Q: The target is aryl-sulfate sulfotransferase from Alphaproteobacteria: MTGRPRKRSLTLRGHRTSVSLEDPFWQAFREIAAAEGRALNDLAAEIDAARPPGMGLASAIRVHVLAHYRGG

The starting antibody Fv, numbered sequentially along each chain, is: VH: QVQLVQSGAEVKKPGASVKVSCKASGYSFTRSYMHWVRQAPGQGLEWMGRIFVGTALTKYAPRLQDRVTMTRDTSTSTVYMELSSLRSEDTAVYYCARDLNGTPKDRTPAYYWGQGTTVTVSS VL: DVVMTQSPLSLPVTLGQPASISCKSSQSPPDEDVEVNLNWFQQRPGQSPRRLIYKISNRDSGVPDRFSGSGSGTDFTLKISRVEAEDVGVYYCMQLRNGLNTFGQGTRLEIK

Backbone model:
Amino acid sequence: MTGRPRKRSLTLRGHRTSVSLEDPFWQAFREIAAAEGRALNDLAAEIDAARPPGMGLASAIRVHVLAHYRGG
Amino acid sequence: QVQLVQSGAEVKKPGASVKVSCKASGYSFTRSYMHWVRQAPGQGLEWMGRIFVGTALTKYAPRLQDRVTMTRDTSTSTVYMELSSLRSEDTAVYYCARDLNGTPKDRTPAYYWGQGTTVTVSS
Amino acid sequence: DVVMTQSPLSLPVTLGQPASISCKSSQSPPDEDVEVNLNWFQQRPGQSPRRLIYKISNRDSGVPDRFSGSGSGTDFTLKISRVEAEDVGVYYCMQLRNGLNTFGQGTRLEIK
């Protein structure tokens, strides 16, 4: 069930930060990290480093999740 | 029913490249990881890498990353593994394997293997 | 880099007796939040491999319940409660860590 965004804590390269993500996106993001045997913060840091200028981290994570489950 | 059908045996000379195909049948081709695993004669299994079929994102074993490339064609439900600069120690059976784990709770976890492709590298 | 060490490398077993194969990883999970992803594969003579166990202890569909997996941290075990003739083959553990899979060297199970 889609709900309102909830604040999620992350640590990126030693810096604490947060993103607001809906439960379905957060759960899918964690599932992707688990499927690859990766720490969630490491996956988040990779996404953060690769995101386009002007795109927020929460949006970059949602796009990553969407690409994964849509298949491209 | 998932089936993985690999291309036929190959004989190559050192320095050449080989490209092995793996055609998947069944549902959800793009929502799976496809792995490549090889086995030299009389030896154990060696993981070479994988591609997430939907995004084409790859991860390769460090020992092979300079020589291996994995690609896919979603229109034919086919994954490819190419190994360049072949050496005699690359003589092996090459397997593709489809990994359906790590997806939503509703999907039955599964792991399927192709029949193997023998690649022989000889002078 | 992860090294997966299996013991024994050769395991002669009497039909109907239990068998146990150890697998040890050189590295724990990268983070306390990362679940260990340890799998067991069987390769019968002349055949492609087949997964038996995923995520330490979960049997794949169609795998007889005489196969069980256990372990935690870096130490894992595959048990066969009662060995049958069809169990002859080589058994491999494999760990997924940081996007990389690493096989153990294999344990050859034979009927003595």
């Amino acid at each position: 069930m889609t709900g309102r965004p909830r604040k999620r804590s992350l640590t990126l390269r030693g810096h604490r930060t947060s993103v607001s993500l809906e439960d379905p996106f957060w759960q899918a993001f964690r599932e992707i990290a688990a499927a690859e045997g990766r720490a969630l913060n490491d996956l988040a840091a990779e996404i953060d480093a690769a995101r386009p200028p002007g795109m927020g981290l929460a949006s970059a994570i949602r796009v990553h999740v969407l690409a994964h489950y849509r298949g491209g | 029913q998932v089936q993985l059908v690999q291309s036929g045996a190959e004989v190559k000379k050192p320095g050449a490249s080989v490209k092995v195909s793996c055609k998947a049948s069944g549902y959800s081709f793009t929502r799976s990881y496809m792995h490549w695993v090889r086995q030299a004669p009389g030896q154990g299994l060696e993981w070479m890498g994988r591609i997430f079929v939907g995004t084409a994102l790859t991860k390769y074993a460090p020992r092979l990353q300079d020589r291996v490339t994995m690609t896919r064609d979603t229109s034919t439900s086919t994954v490819y593994m190419e190994l360049s600069s072949l050496r005699s120690e690359d003589t092996a059976v090459y397997y593709c394997a489809r990994d359906l784990n790590g997806t939503p709770k509703d999907r039955t976890p599964a792991y399927y293997w192709g029949q193997g492709t023998t690649v022989t590298v000889s002078s | 880099d992860v090294v997966m060490t299996q013991s024994p490398l050769s395991l002669p077993v009497t039909l109907g007796q239990p068998a146990s194969i150890s697998c040890k990883s050189s590295q724990s999970p990268p983070d306390e939040d990362v679940e260990v992803n340890l799998n067991w594969f069987q390769q019968r003579p002349g055949q492609s491999p087949r997964r038996l166990i995923y995520k330490i202890s979960n049997r794949d569909s169609g795998v007889p319940d005489r196969f069980s997996g256990s372990g935690s941290g870096t130490d894992f075990t595959l048990k066969i409660s009662r060995v049958e003739a069809e169990d002859v083959g080589v058994y491999y553990c494999m760990q997924l860590r940081n996007g990389l899979n690493t096989f153990g060297q294999g344990t050859r199970l034979e009927i003595k």

Every structure and every effect on binding discussed here is computed rather than measured.

What happens with heavy R31→E?

A: It is predicted to impair binding severely. The arginine, in CDR-H1, only grazes target Y69, yet with glutamate there the antibody cannot be placed reliably on the target. The charge reversal may be responsible, though so faint a contact does not explain the size of the loss.

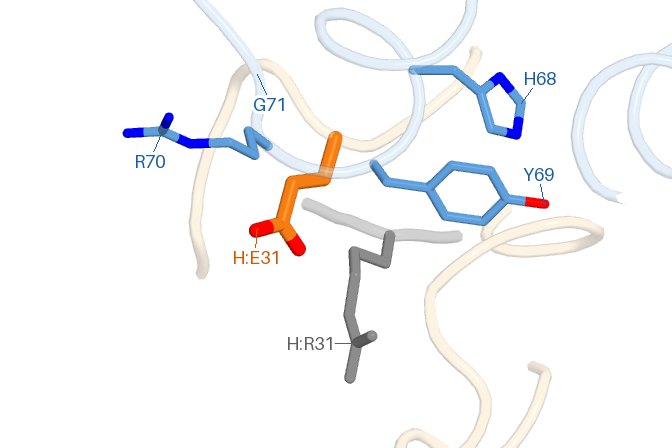
Heavy R31→E is shown near target H68, Y69, R70 and G71, with the old side chain gray, the new one orange and target residues blue. In every panel, a dashed line is a polar contact in that particular model; some don't hold up in repeat predictions, and the text doesn't count them.

Q: How does light V34→L fare?

A: It outperforms the start in silico and becomes the baseline. In CDR-L1, valine rests against target G37 and A39, whereas leucine meets target A34, G37 and R38. The longer side chain probably covers this junction of helix and loop better, although heavy P104 loses its contact with target Y69.

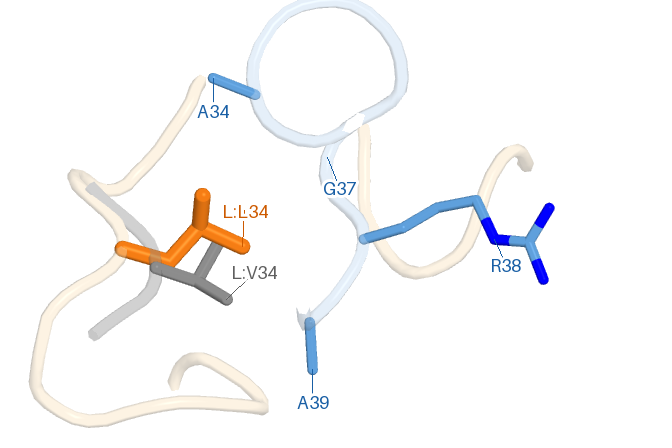
Light V34→L is shown beside target A34, G37, R38 and A39.

Q: What about heavy R50→S?

A: This candidate underperforms badly in silico. The CDR-H2 arginine forms a salt bridge with target E36, and the serine version yields no dependable complex. Serine is short and uncharged, so the loss of that charge pairing is a likely cause.

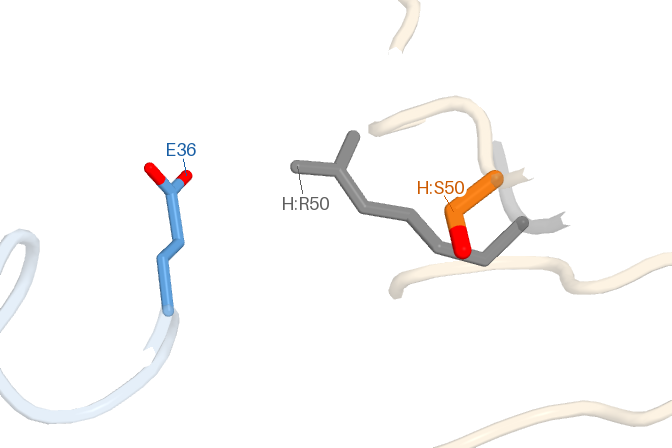
Heavy R50→S is shown with target E36.

Q: And light L96→V?

A: The edit is predicted to impair binding greatly. This CDR-L3 leucine lies against target E36 and G37, and with valine the binding arrangement becomes uncertain. Both are hydrophobic, but valine is shorter and branches closer to the backbone, so it may not fill the same space.

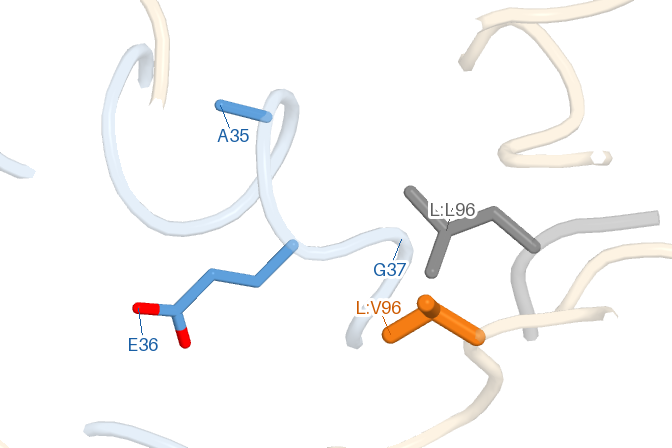
Light L96→V appears alongside target A35, E36 and G37.

Q: What does heavy R31→L do?

A: It underperforms the baseline in silico. Here the arginine sits against target Y69, while the leucine candidate has no reliable placement. A hydrophobic side chain alone seems a poor substitute for arginine's reach and charged tip.

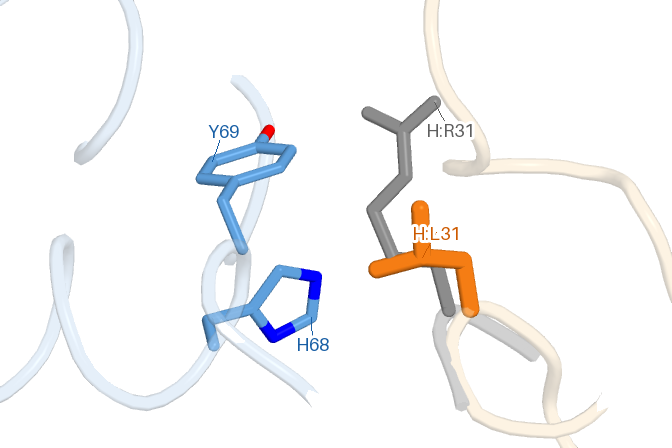
Heavy R31→L is shown near target H68 and Y69.

Q: How about heavy T103→V / light L34→F?

A: Predicted binding is about unchanged, so neither edit is kept. In CDR-H3, valine reaches target E31 and Y69, where threonine has no steady contact. The light-chain phenylalanine keeps target G37 and R38 and trades A34 for A39, while heavy Y33 loses contact with target H68. Gains and losses may cancel, but the two edits cannot be judged separately.

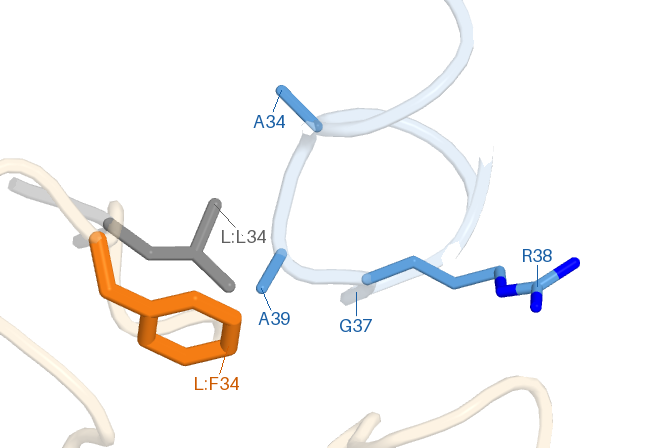
Light L34→F is shown with target A34, G37, R38 and A39.

Q: What comes of light E32→K?

A: It performs about level with the baseline in silico and is not carried forward. Neither side chain at this CDR-L1 position steadily contacts the target, which may be why reversing the charge is tolerated. Heavy G54 gains a backbone hydrogen bond with target G72, with no evident benefit.

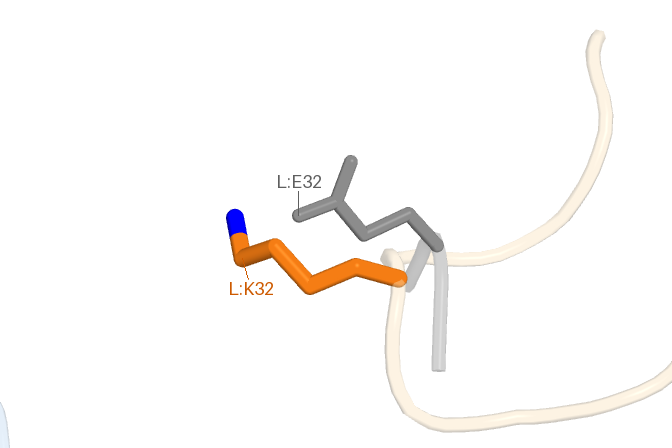
Light E32→K is shown with no target residue close enough to draw.

Q: And heavy F52→L?

A: This is predicted to impair binding. The CDR-H2 phenylalanine leans on target H68, and with leucine no trustworthy complex emerges. A flat aromatic ring plausibly fits against histidine better than a branched aliphatic group does.

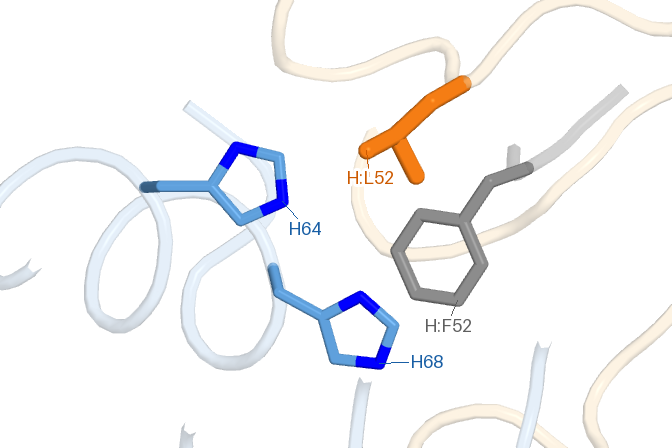
Heavy F52→L appears with target H64 and H68.

Q: What is the result of heavy G54→A / heavy A56→G?

A: The pair underperforms in silico. In the baseline's CDR-H2, G54 just brushes target G71 and A56 has no steady target contact. After the swap, the antibody's position on the target is unclear. Moving a glycine may alter the shapes the loop can adopt, but this candidate does not separate the two edits.

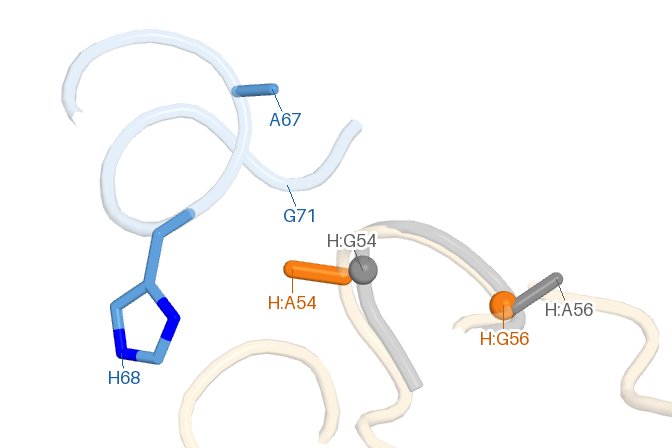
Heavy G54→A / heavy A56→G is laid onto the earlier design's pose, near target A67, H68 and G71.

Q: How does light V36→I / light R97→L compare?

A: Together they are predicted to improve binding, and both enter the baseline. Light position 36 has no steady target contact before or after, and light position 97 only skims target G37 either way. Elsewhere, heavy P104 regains target Y69, light L34 loses target A34, and the backbone hydrogen bond of light G99 moves from target E36 to G37. The loops may settle differently, though neither edit can take the credit alone.

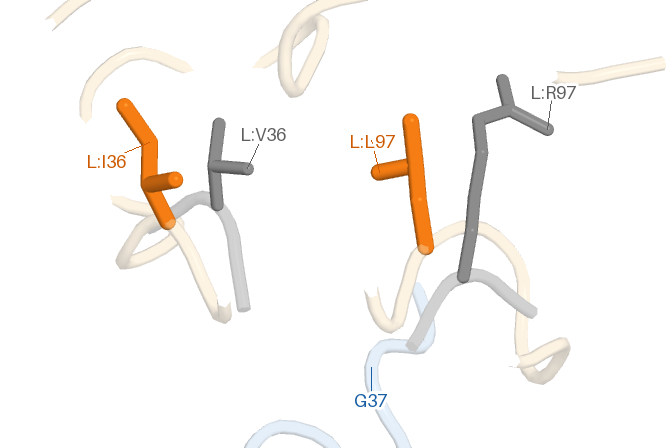
Light V36→I / light R97→L is shown with target G37.

Q: What about heavy F52→Q?

A: In silico, it underperforms the baseline. Glutamine keeps the contact with target H68 and adds a hydrogen bond to it. Heavy T55 also meets that histidine, and light G99 shifts its backbone bond from target G37 back to E36. Since leucine also falls short here, the aromatic ring appears to matter more than an extra hydrogen bond.

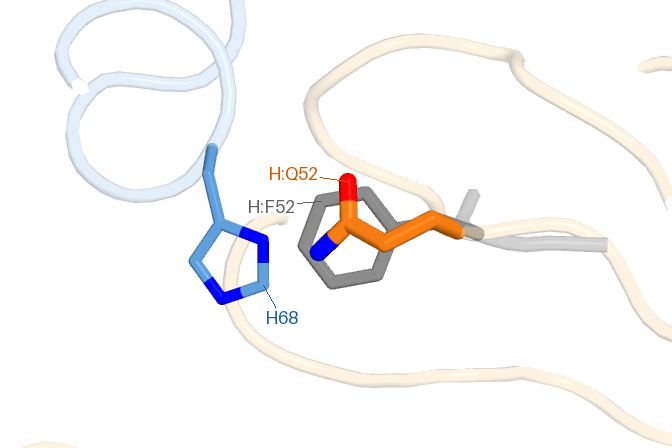
Heavy F52→Q is shown beside target H68.

Q: And light L34→W?

A: Tryptophan outperforms leucine in silico and joins the baseline. By now the leucine makes only glancing contact with target R38, whereas tryptophan lies across target G37, R38 and A39. Its broad ring probably suits this loop. Phenylalanine reaches the same residues without a net gain, but it does so in an earlier baseline and alongside another edit.

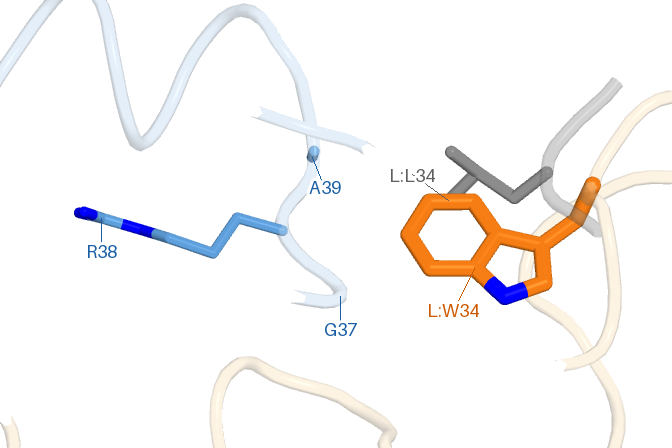
Light L34→W appears with target G37, R38 and A39.

Q: What does heavy G54→A do by itself?

A: It is predicted to impair binding sharply. Glycine lightly touches target G71 and G72, while alanine brushes target A67 and H68 instead. Heavy R31 also stops resting against target Y69, as does heavy R50 against target E36. The added methyl group may displace CDR-H2 or restrict its backbone, which would also fit the paired edit at heavy positions 54 and 56.

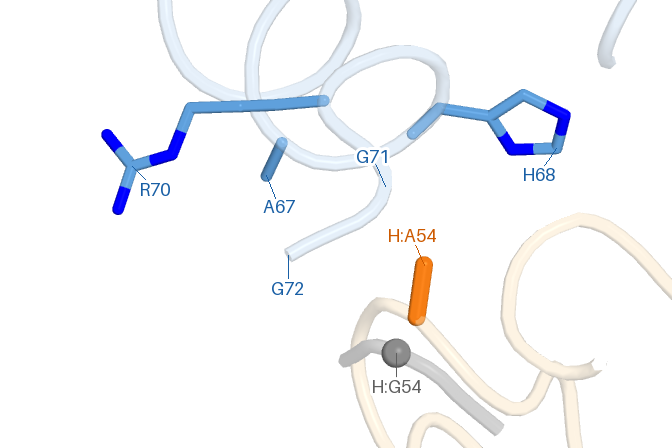
Heavy G54→A is shown near target A67, H68, R70, G71 and G72.

Q: How does heavy R31→L / light G99→K fare?

A: It underperforms by a wide margin in silico. Leucine keeps arginine's contact with target Y69 but not with R70. Lysine retains the backbone bond to target G37 and forms a salt bridge with target D42, but it also presses against the like-charged target R38.

Meanwhile, heavy R50 exchanges its salt bridge with target E36 for a hydrogen bond to that residue's backbone. Heavy Y33 trades target H68 for A35, and heavy T30 loses target G71. Repulsion and these rearrangements probably outweigh the new salt bridge, and either edit could contribute.

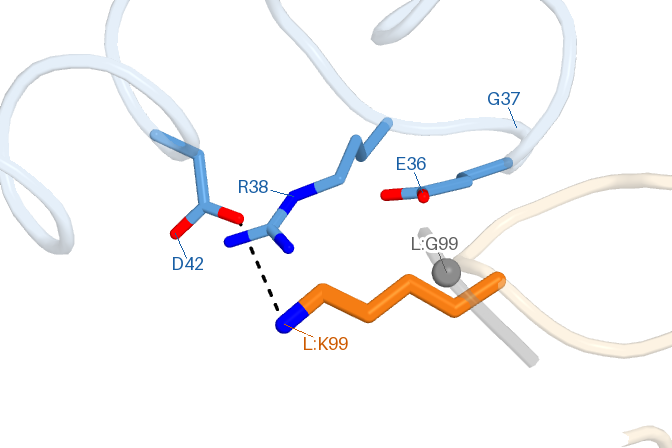
Light G99→K is shown among target E36, G37, R38 and D42.

Q: What happens with heavy Y33→E / light L96→N?

A: These edits are predicted to impair binding severely. The tyrosine hydrogen-bonds to target E36 and lies against both E36 and H68, while the leucine meets target E36 and G37. With both replaced, the complex cannot be modelled with confidence. Glutamate may repel target E36 and asparagine may forfeit nonpolar contact, but their shares of the loss are unknown.

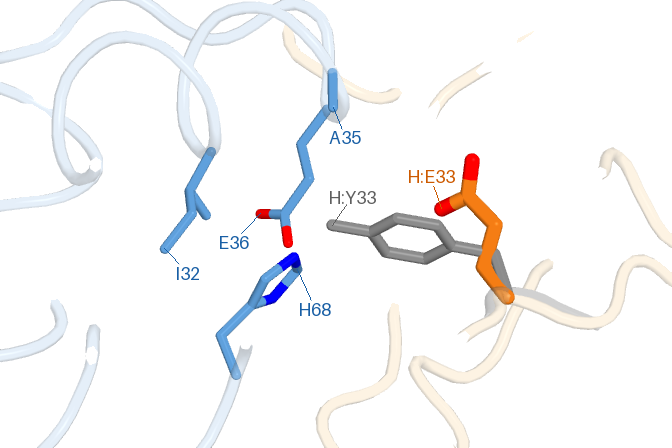
Heavy Y33→E is laid onto the earlier design's pose, near target I32, A35, E36 and H68.

Q: And heavy T30→Y?

A: That candidate greatly underperforms in silico. Threonine and tyrosine at this CDR-H1 position both sit against target G71, so the contacts do not explain the drop. The larger ring may be hard to accommodate.

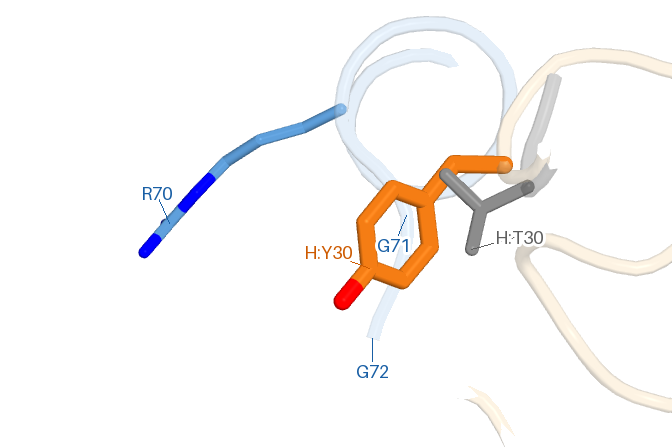
Heavy T30→Y appears beside target R70, G71 and G72.

Q: What does light L96→V do in the current baseline?

A: Again it is predicted to impair binding greatly. Leucine still contacts target E36 and G37, and valine again leaves the placement unresolved. The same result in two backgrounds suggests that leucine's length and shape matter here.

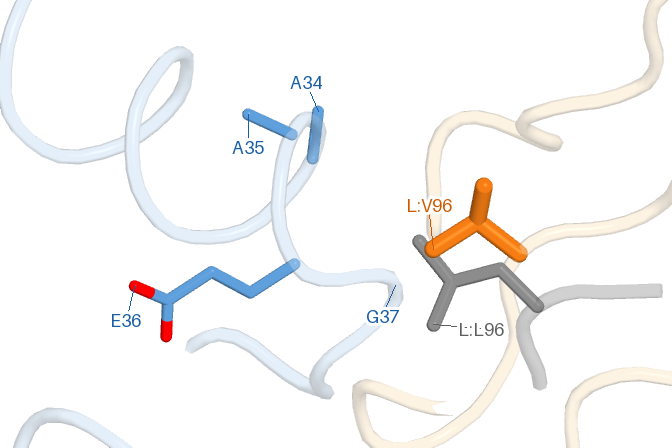
Light L96→V is shown with target A34, A35, E36 and G37.

Q: How about heavy Y111→A?

A: It outperforms the baseline in silico and is kept. Neither tyrosine nor alanine at this CDR-H3 position steadily touches the target, and heavy R31 no longer nestles against target Y69. The contacts do not account for the gain, though an indirect effect on loop shape is possible.

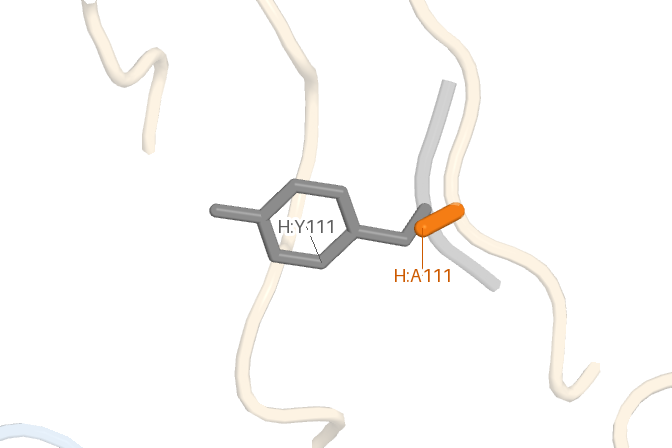
Heavy Y111→A is shown with no target residue near enough to draw.

Q: Which candidate is best overall?

A: The one that carries light V34→W / light V36→I / light R97→L / heavy Y111→A relative to the start. It far outperforms the starting design in silico, and its interface is predicted with confidence.

Its sequence is: VH: QVQLVQSGAEVKKPGASVKVSCKASGYSFTRSYMHWVRQAPGQGLEWMGRIFVGTALTKYAPRLQDRVTMTRDTSTSTVYMELSSLRSEDTAVYYCARDLNGTPKDRTPAAYWGQGTTVTVSS VL: DVVMTQSPLSLPVTLGQPASISCKSSQSPPDEDWEINLNWFQQRPGQSPRRLIYKISNRDSGVPDRFSGSGSGTDFTLKISRVEAEDVGVYYCMQLLNGLNTFGQGTRLEIK

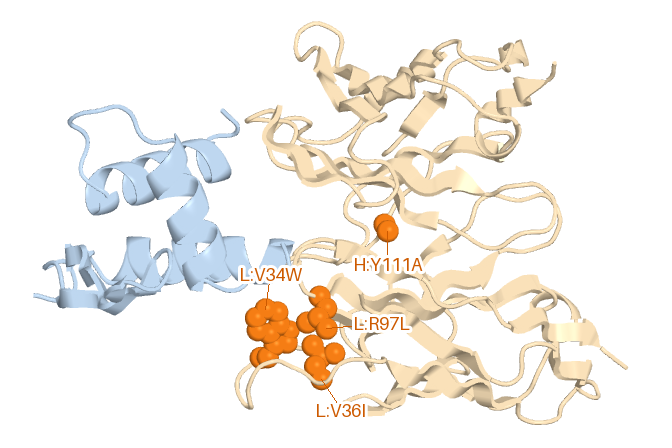
The whole final complex is shown with the target pale blue, the binder pale orange and the side chains that differ from the start as orange spheres.

Q: What does this target want from a binder?

A: The predictions favor holding two patches. The first runs from target E36 to A39. Target E36 takes a hydrogen bond from heavy Y33 and is flanked by light L96 and heavy R50, whose long, positive side chain forms a salt bridge in earlier baselines and stays in contact in the best candidate. Light N98 and G99 bond backbone to backbone with target G37, and a broad tryptophan at light position 34 covers target G37 to A39.

The second patch runs from target A67 to G71. Here the predictions favor aromatic rings at heavy positions 33 and 52 against target H68, and an arginine at heavy position 31, which hydrogen-bonds to the backbone of target Y69. Heavy T55 and T30 offer small side chains to target A67 and G71, respectively, and heavy position 54 does best as glycine. Away from the main contacts, alanine is favored at heavy position 111, as is the pairing of light I36 with light L97.

They argue against shortening light L96 or heavy R50, replacing heavy R31 with glutamate or leucine, removing the ring of heavy F52, and adding bulk at heavy T30 or G54. More tentatively, because the evidence comes from paired edits, they disfavor a negative charge near target E36 or a positive one beside target R38. An added hydrogen bond or salt bridge is not enough to improve predicted binding when the surrounding fit suffers.